The starting design was a 69-residue minibinder that laid two helices against HtdA, a protein from Enterobacterales.

Target sequence: MLSRNSLIHGLRRNELIEVLNASDYPIVHKDNSFTPEELKWARPVLFDIDELHISIAPLSSVKYDWDMAPVDTILIEVIVPALDTDLVEEEDSLLRDSGVGYILYEPAGASIRRTVTFVGGVTPDNMLYQLHLMLLSALHLLHEDVGDDS

Starting binder sequence: SKLLLVLMKMVLEELKAGETSHAKFSARHFARDDEDLDADDLDFSDPEDVQIFIDFLEEKIAELEEELQ

Computed backbone of the complex, before any changes:
């Protein structure tokens, strides 16, 4: 188990799962759906928080299972089923101006993205802090898409 | 929602620790539709304005905890 004060210079897939499971987020893991072909490459960590779909994966593809070799940089993606393009454009501007991330449109909805590097050492809490900021935007997009009475 | 409660508590903890680099970003999200608090009026380099946001979050957390039981 990683201590909240431990410095992470590289992260294995199982270590990421341990950090997520130690968080207070209501995570539902979904990474049991990989095909044999997908298992040949670094598998992302896939999970949901309510209607939000989160994928965390190595920034660059690696030929080996991510459990066997730590990576020093990950891509966090939070997919929000949001269809209001004006709201998404406004939130994208705020994310970019704040240095938190950016939004790309995907067939499944708005995809909030940010890379996190462990080069130089970061703590588990620092990594969760980046996810926290992205979830603020994601929750806002989700609630505005449903309206104020939700 | 439970996610909203977790996020509010994390921001409150950051503010109490003096970690305010993203406080404006957080305030814009939590107070976007609030009638009494305009996040753009807060200066997070001013401890009094930080305390205003802390008080806001504590009130909203209490309301949400009561709503969620």
């Amino acid at each position: 188990m990683l201590s909240r004060n431990s410095l992470i210079h590289g992260l294995r897939r199982n270590e990421l799962i341990e950090v997520l499971n130690a968080s207070d987020y209501p995570i539902v893991h979904k990474d049991n759906s990989f095909t044999p072909e997908e298992l040949k490459w670094a598998r992302p960590v896939l999970f949901d928080i309510d209607e939000l779909h989160i994928s965390i994966a190595p920034l660059s593809s690696v030929k080996y299972d991510w459990d066997m070799a730590p990576v020093d940089t990950i891509l966090i993606e939070v997919i929000v089923p949001a269809l209001d393009t004006d709201l998404v454009e406004e939130e994208d501007s705020l994310l970019r101006d704040s240095g938190v991330g950016y939004i790309l449109y995907e067939p499944a909805g708005a995809s909030i993205r940010r890379t996190v590097t462990f080069v130089g050492g970061v703590t588990p809490d620092n990594m969760l802090y980046q996810l926290h900021l992205m979830l603020l935007s994601a929750l806002h997009l989700l609630h505005e898409d449903v309206g104020d009475d939700s | 929602s439970k996610l909203l409660l977790v996020l509010m508590k994390m921001v409150l903890e950051e503010l109490k620790a003096g970690e305010t680099s993203h406080a404006k970003f957080s305030a814009r999200h939590f107070a976007r539709d609030d009638e009494d608090l305009d996040a753009d009026d807060l200066d997070f380099s001013d401890p009094e304005d930080v305390q205003i946001f802390i008080d806001f979050l504590e009130e909203k957390i209490a309301e949400l905890e009561e709503e969620l039981q």

The binder's first helix ran L3, L7 and M10 along a surface including target Y25, H132 and L139. Its second helix set F25 among target leucines and H29 beside target E91. All structures and binding outcomes here were predicted by computation, not measured.

## Round 1: position 10

M to F at position 10 was expected to leave affinity about the same. Methionine lay against target Y25 and H132, while phenylalanine left Y25 for target L128 and Y129, possibly an even trade. The mutation was not kept.

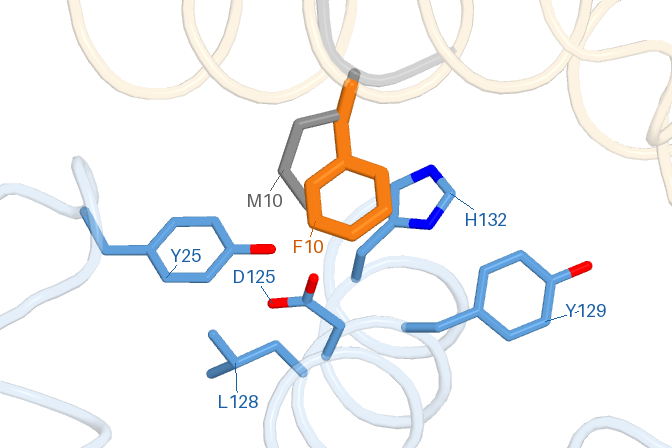
M (gray) to F (orange) at position 10, with target Y25, L128, Y129 and H132 in blue. In every panel, a dashed line is a polar contact in that particular model; a bond that most other predictions lack is treated as absent in the text.

## Round 2: position 28

R to M at position 28 made little difference to predicted affinity. Both side chains rested on target L94, suggesting that this contact did not need arginine's charge. Arginine stayed.

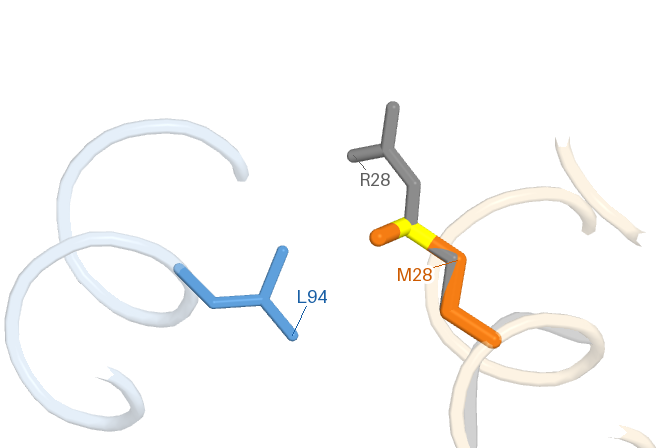
R to M at position 28, with target L94.

## Round 3: position 28

R to L at position 28 also left expected affinity level and was set aside. Leucine only grazed target L94, and binder L3 lost target L139, apparently at little cost.

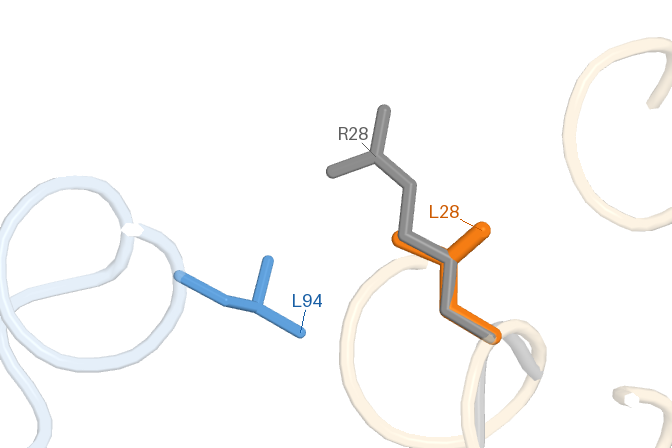
R to L at position 28, with target L94.

## Round 4: position 25

F to M at position 25 was expected to reduce affinity and was dropped. The ring had nestled among target L94, L95, S98, V100, L133 and L136, whereas methionine held only V100. A slim, flexible chain probably could not fill this hydrophobic pocket.

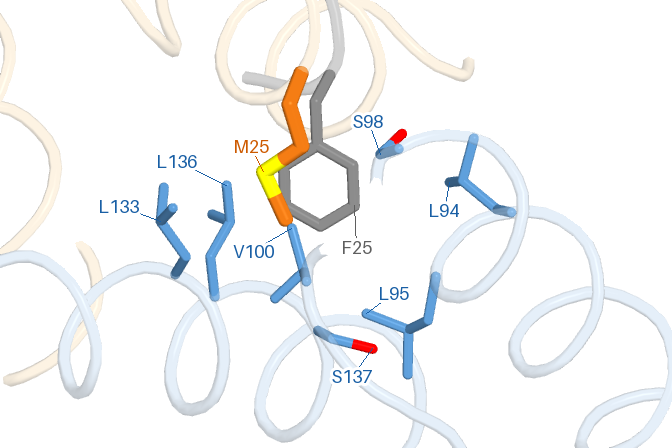
F to M at position 25, with target L94, L95, V100, L133 and L136.

## Round 5: position 10

With M to Q at position 10, predicted affinity hardly moved. Glutamine kept methionine's neighbours, target Y25 and H132, and hydrogen-bonded to both. Those bonds may only have repaid the cost of taking an amide out of water. Methionine stayed.

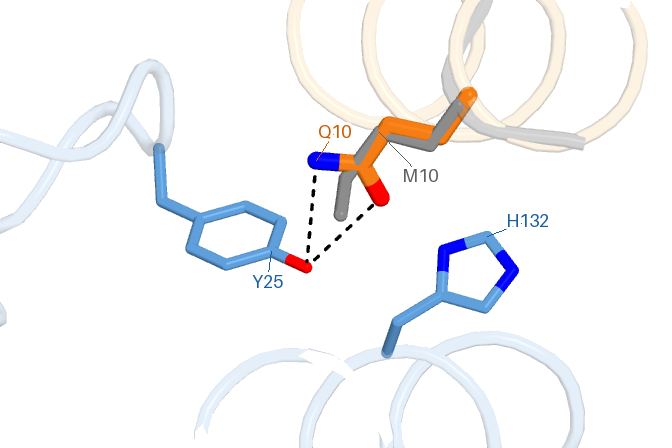
M to Q at position 10, with target Y25 and H132.

## Round 6: position 32

R to N at position 32 was expected to have little effect on affinity and was not kept. Arginine's hydrogen bond to target H140 disappeared and asparagine found no lasting partner, so this loop contact probably contributed little.

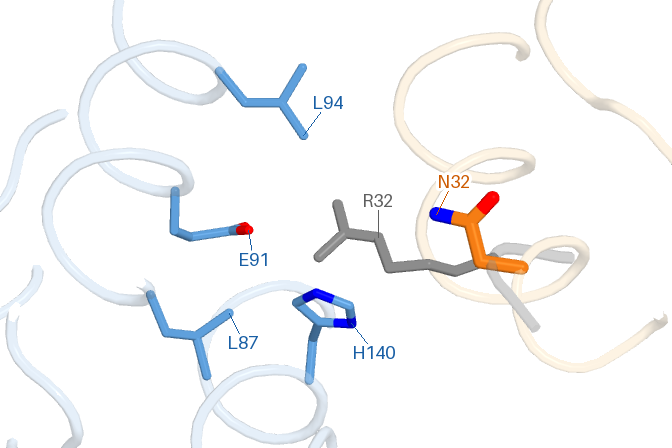
R to N at position 32, with target E91, L94 and H140.

## Round 7: position 32

R to V at position 32 likewise left modelled affinity about unchanged. Valine touched target H140 without the hydrogen bond, again suggesting that the bond was dispensable. The starting sequence remained the best design so far.

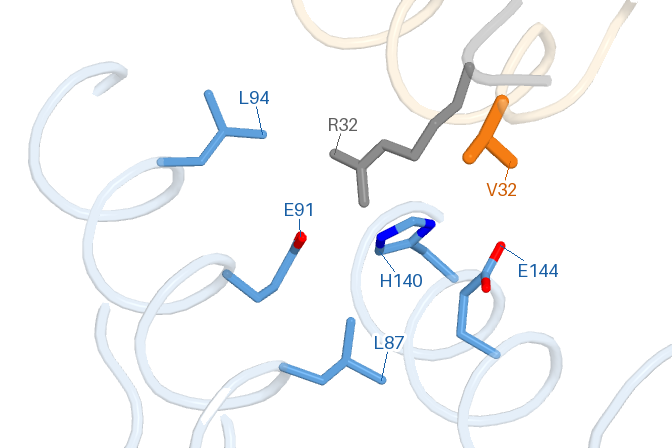
R to V at position 32, with target E91, H140 and E144.

## Round 8: position 7

L to Q at position 7 reduced predicted affinity and was discarded. Glutamine still reached target H132 and L136 but lost leucine's contacts with target Y25 and L135. A polar amide likely suited this greasy patch poorly.

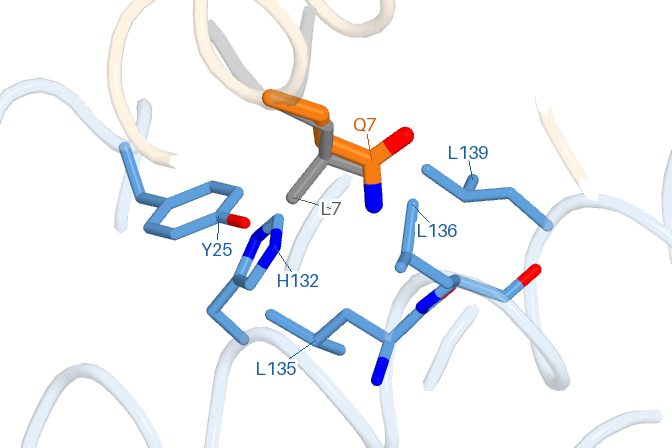
L to Q at position 7, with target Y25, H132, L135 and L136.

## Round 9: position 11

V to S at position 11 was expected to enhance affinity. Valine had only brushed target H132, while serine's small hydroxyl hydrogen-bonded to it. That bond plausibly outweighed binder L7 losing contact with target Y25. This became the best design so far.

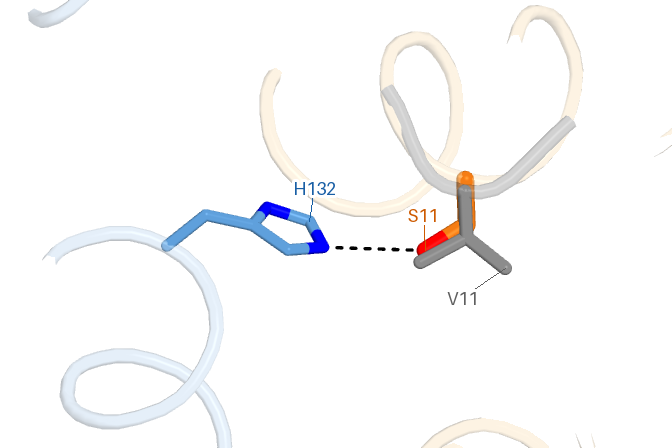
V to S at position 11, with target H132.

## Round 10: position 10

M to F at position 10, now alongside binder S11, enhanced predicted affinity and was carried forward. The ring again exchanged target Y25 for L128 and Y129 while keeping H132, and binder E19 replaced binder H22 in hydrogen-bonding to target Y129.

The same mutation had been neutral in round 1, and only position 11 differed. Serine perhaps helped hold target H132 against the ring, though the ring's own contacts did not explain the difference.

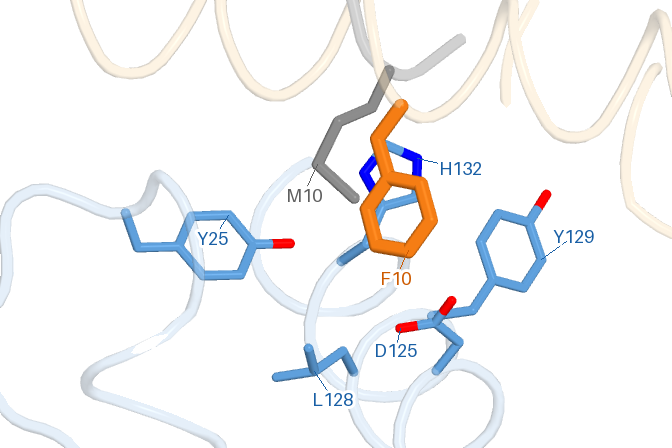
M to F at position 10, with target Y25, L128, Y129 and H132.

## Round 11: position 10

F to W at position 10 was expected to enhance affinity further, giving a new best design so far. Tryptophan kept target L128, Y129 and H132 and extended to D125, so its broader ring probably buried more surface. Binder E19 let go of target Y129, while binder D33 no longer sat near target E144, possibly easing repulsion between their negative charges.

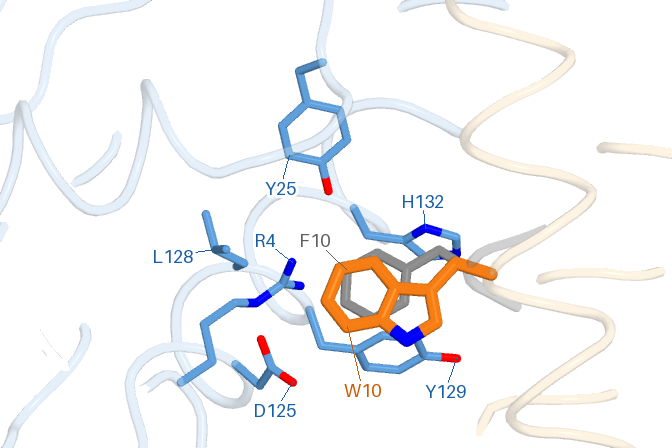
F to W at position 10, with target D125, L128, Y129 and H132.

## Round 12: position 11

S to Q at position 11 reduced expected affinity, so serine stayed. The longer side chain hydrogen-bonded to target Y129 instead of H132. Size and choice of partner seemed to matter more than simply having a bond.

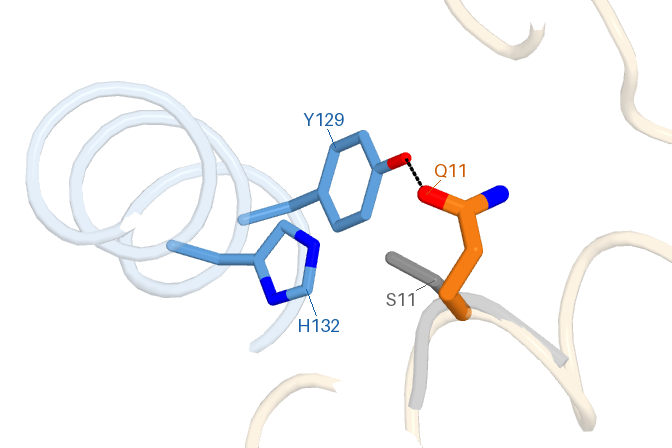
S to Q at position 11, with target Y129 and H132.

## Round 13: position 1

S to A at position 1 was predicted to reduce affinity and was dropped. Serine had only skimmed target D50, and alanine had no stable partner. Such marginal contacts did not explain the result.

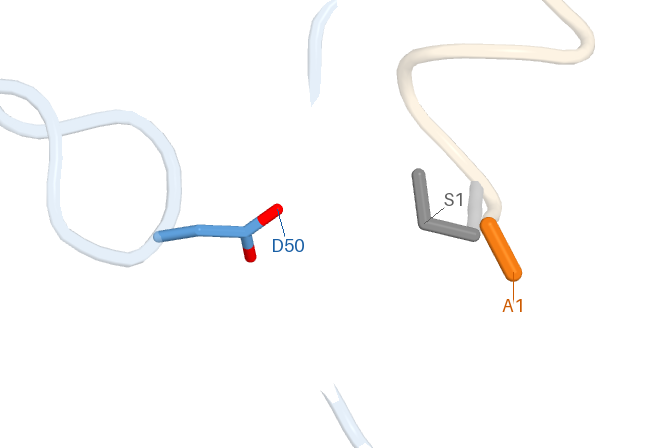
S to A at position 1, with target D50.

## Round 14: position 28

After R to I at position 28, expected affinity was much the same. Isoleucine leaned on target L94 as arginine had, apparently offering nothing extra, and was not adopted.

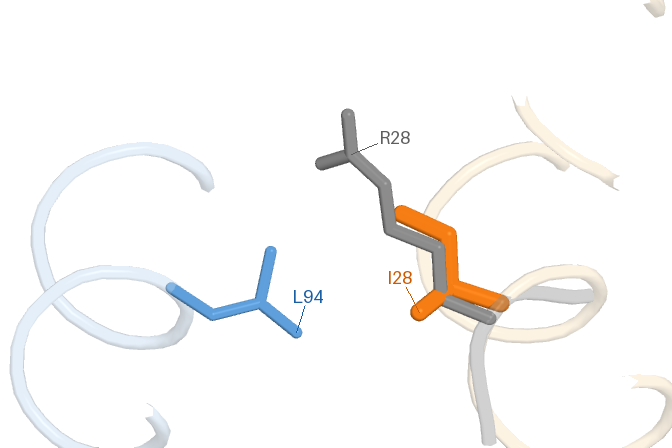
R to I at position 28, with target L94.

## Round 15: position 25

F to M at position 25, this time with binder W10 and S11 present, was expected to reduce affinity greatly. The ring's close fit gave way to glancing contacts with target L94, L95, V100, L133 and S137, again suggesting an underfilled pocket. Binder D33 also returned near the like-charged target E144. Phenylalanine stayed.

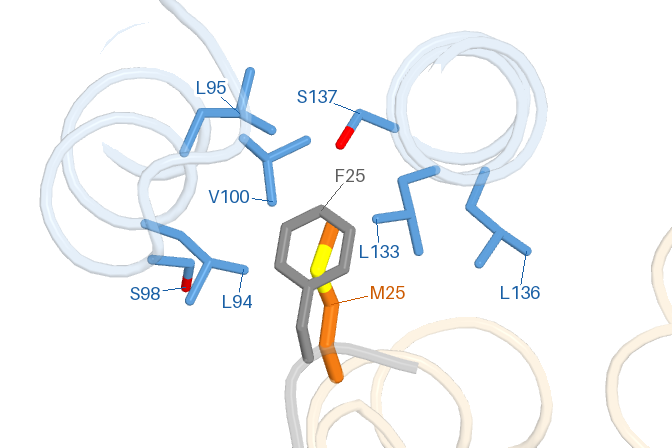
F to M at position 25, with target L94, L95, V100, L133 and S137.

## Round 16: position 30

F to L at position 30 left predicted affinity essentially level and was not kept. Either residue covered target L136, so a hydrophobic side chain seemed sufficient without a ring.

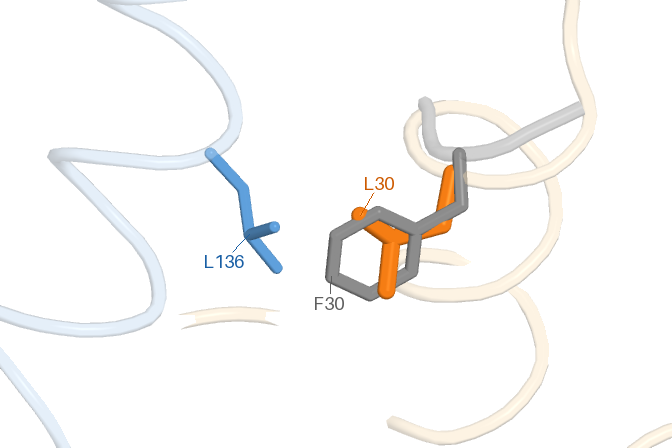
F to L at position 30, with target L136.

## Round 17: position 29

H to Y at position 29 was expected to reduce affinity and was discarded. Tyrosine preserved the hydrogen bond to target E91 and the contacts with L136 and H140, and added target S137. The contacts gave no clear reason for the loss, although the larger ring may have fitted less comfortably.

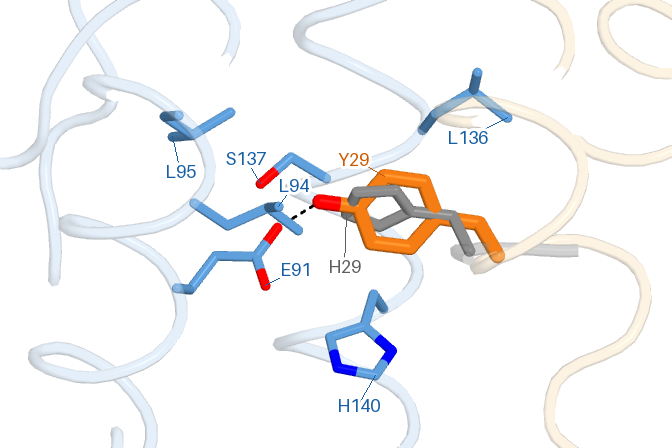
H to Y at position 29, with target E91, L136, S137 and H140.

## Round 18: position 3

L to Y at position 3 sharply reduced predicted affinity, so leucine stayed. Tyrosine kept target I49 and L139 but exchanged target Y25 for L52. Its bulk and hydroxyl probably suited this hydrophobic corner poorly, and a new salt bridge from binder R32 to target E91 evidently did not compensate.

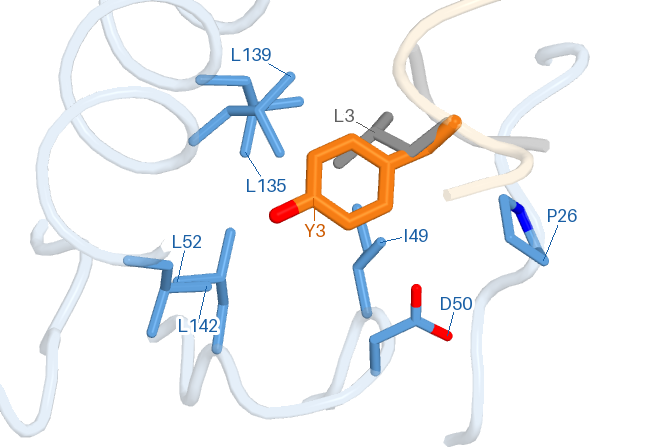
L to Y at position 3, with target I49, L52 and L139.

## Round 19: position 28

R to P at position 28 was expected to reduce affinity greatly and was dropped. Contact with target L94 vanished, and binder F25 lost target L136. Since methionine, leucine and isoleucine had been tolerated, the likely cause was the backbone: proline lacks the amide hydrogen that a helix needs and may have distorted this one.

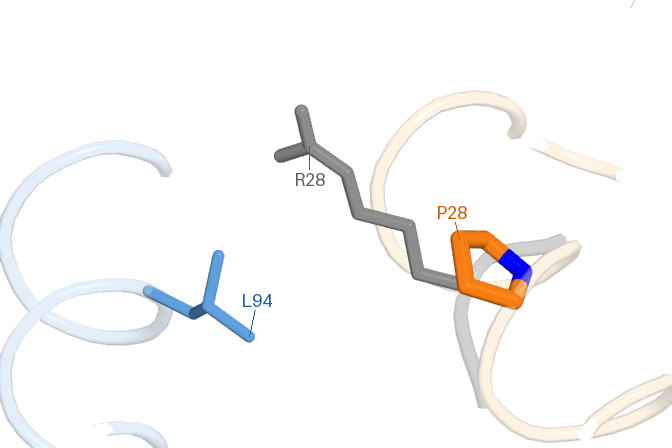
R to P at position 28, with target L94.

## The final design

The best design overall came from round 11 and carried M to W at position 10 and V to S at position 11. Together, these mutations were expected to enhance affinity greatly over the start, and the interface was predicted with confidence.

Final binder sequence: SKLLLVLMKWSLEELKAGETSHAKFSARHFARDDEDLDADDLDFSDPEDVQIFIDFLEEKIAELEEELQ

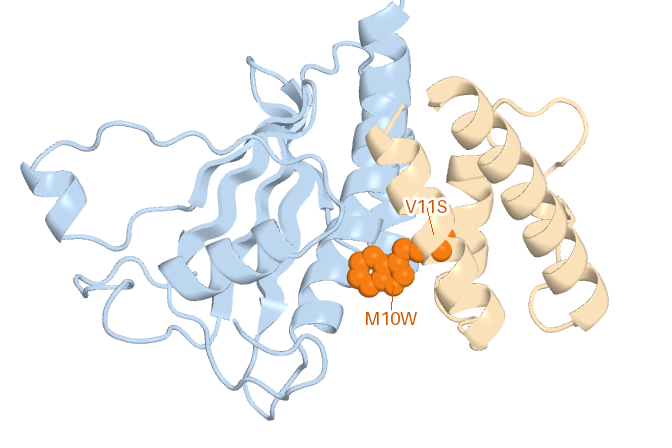
The final complex, with the target pale blue, the binder pale orange and the mutated side chains, W10 and S11, as orange spheres.

## What the target wanted

On the binder's first helix, the predictions favored leucines at positions 3 and 7 against the hydrophobic surface formed by target I49, L135, L136 and L139. They also favored a large aromatic at position 10, with tryptophan the best tried, paired with a small hydrogen-bonding serine at position 11 facing target H132. On the second helix, they favored phenylalanine at position 25 to fill the leucine-lined pocket and histidine at position 29 beside target E91. Positions 28, 30 and 32 were more forgiving.

The predictions argued against glutamine at position 7 or 11, tyrosine at 3 or 29, methionine at 25, proline within the helix at 28 and, for unclear reasons, alanine at 1.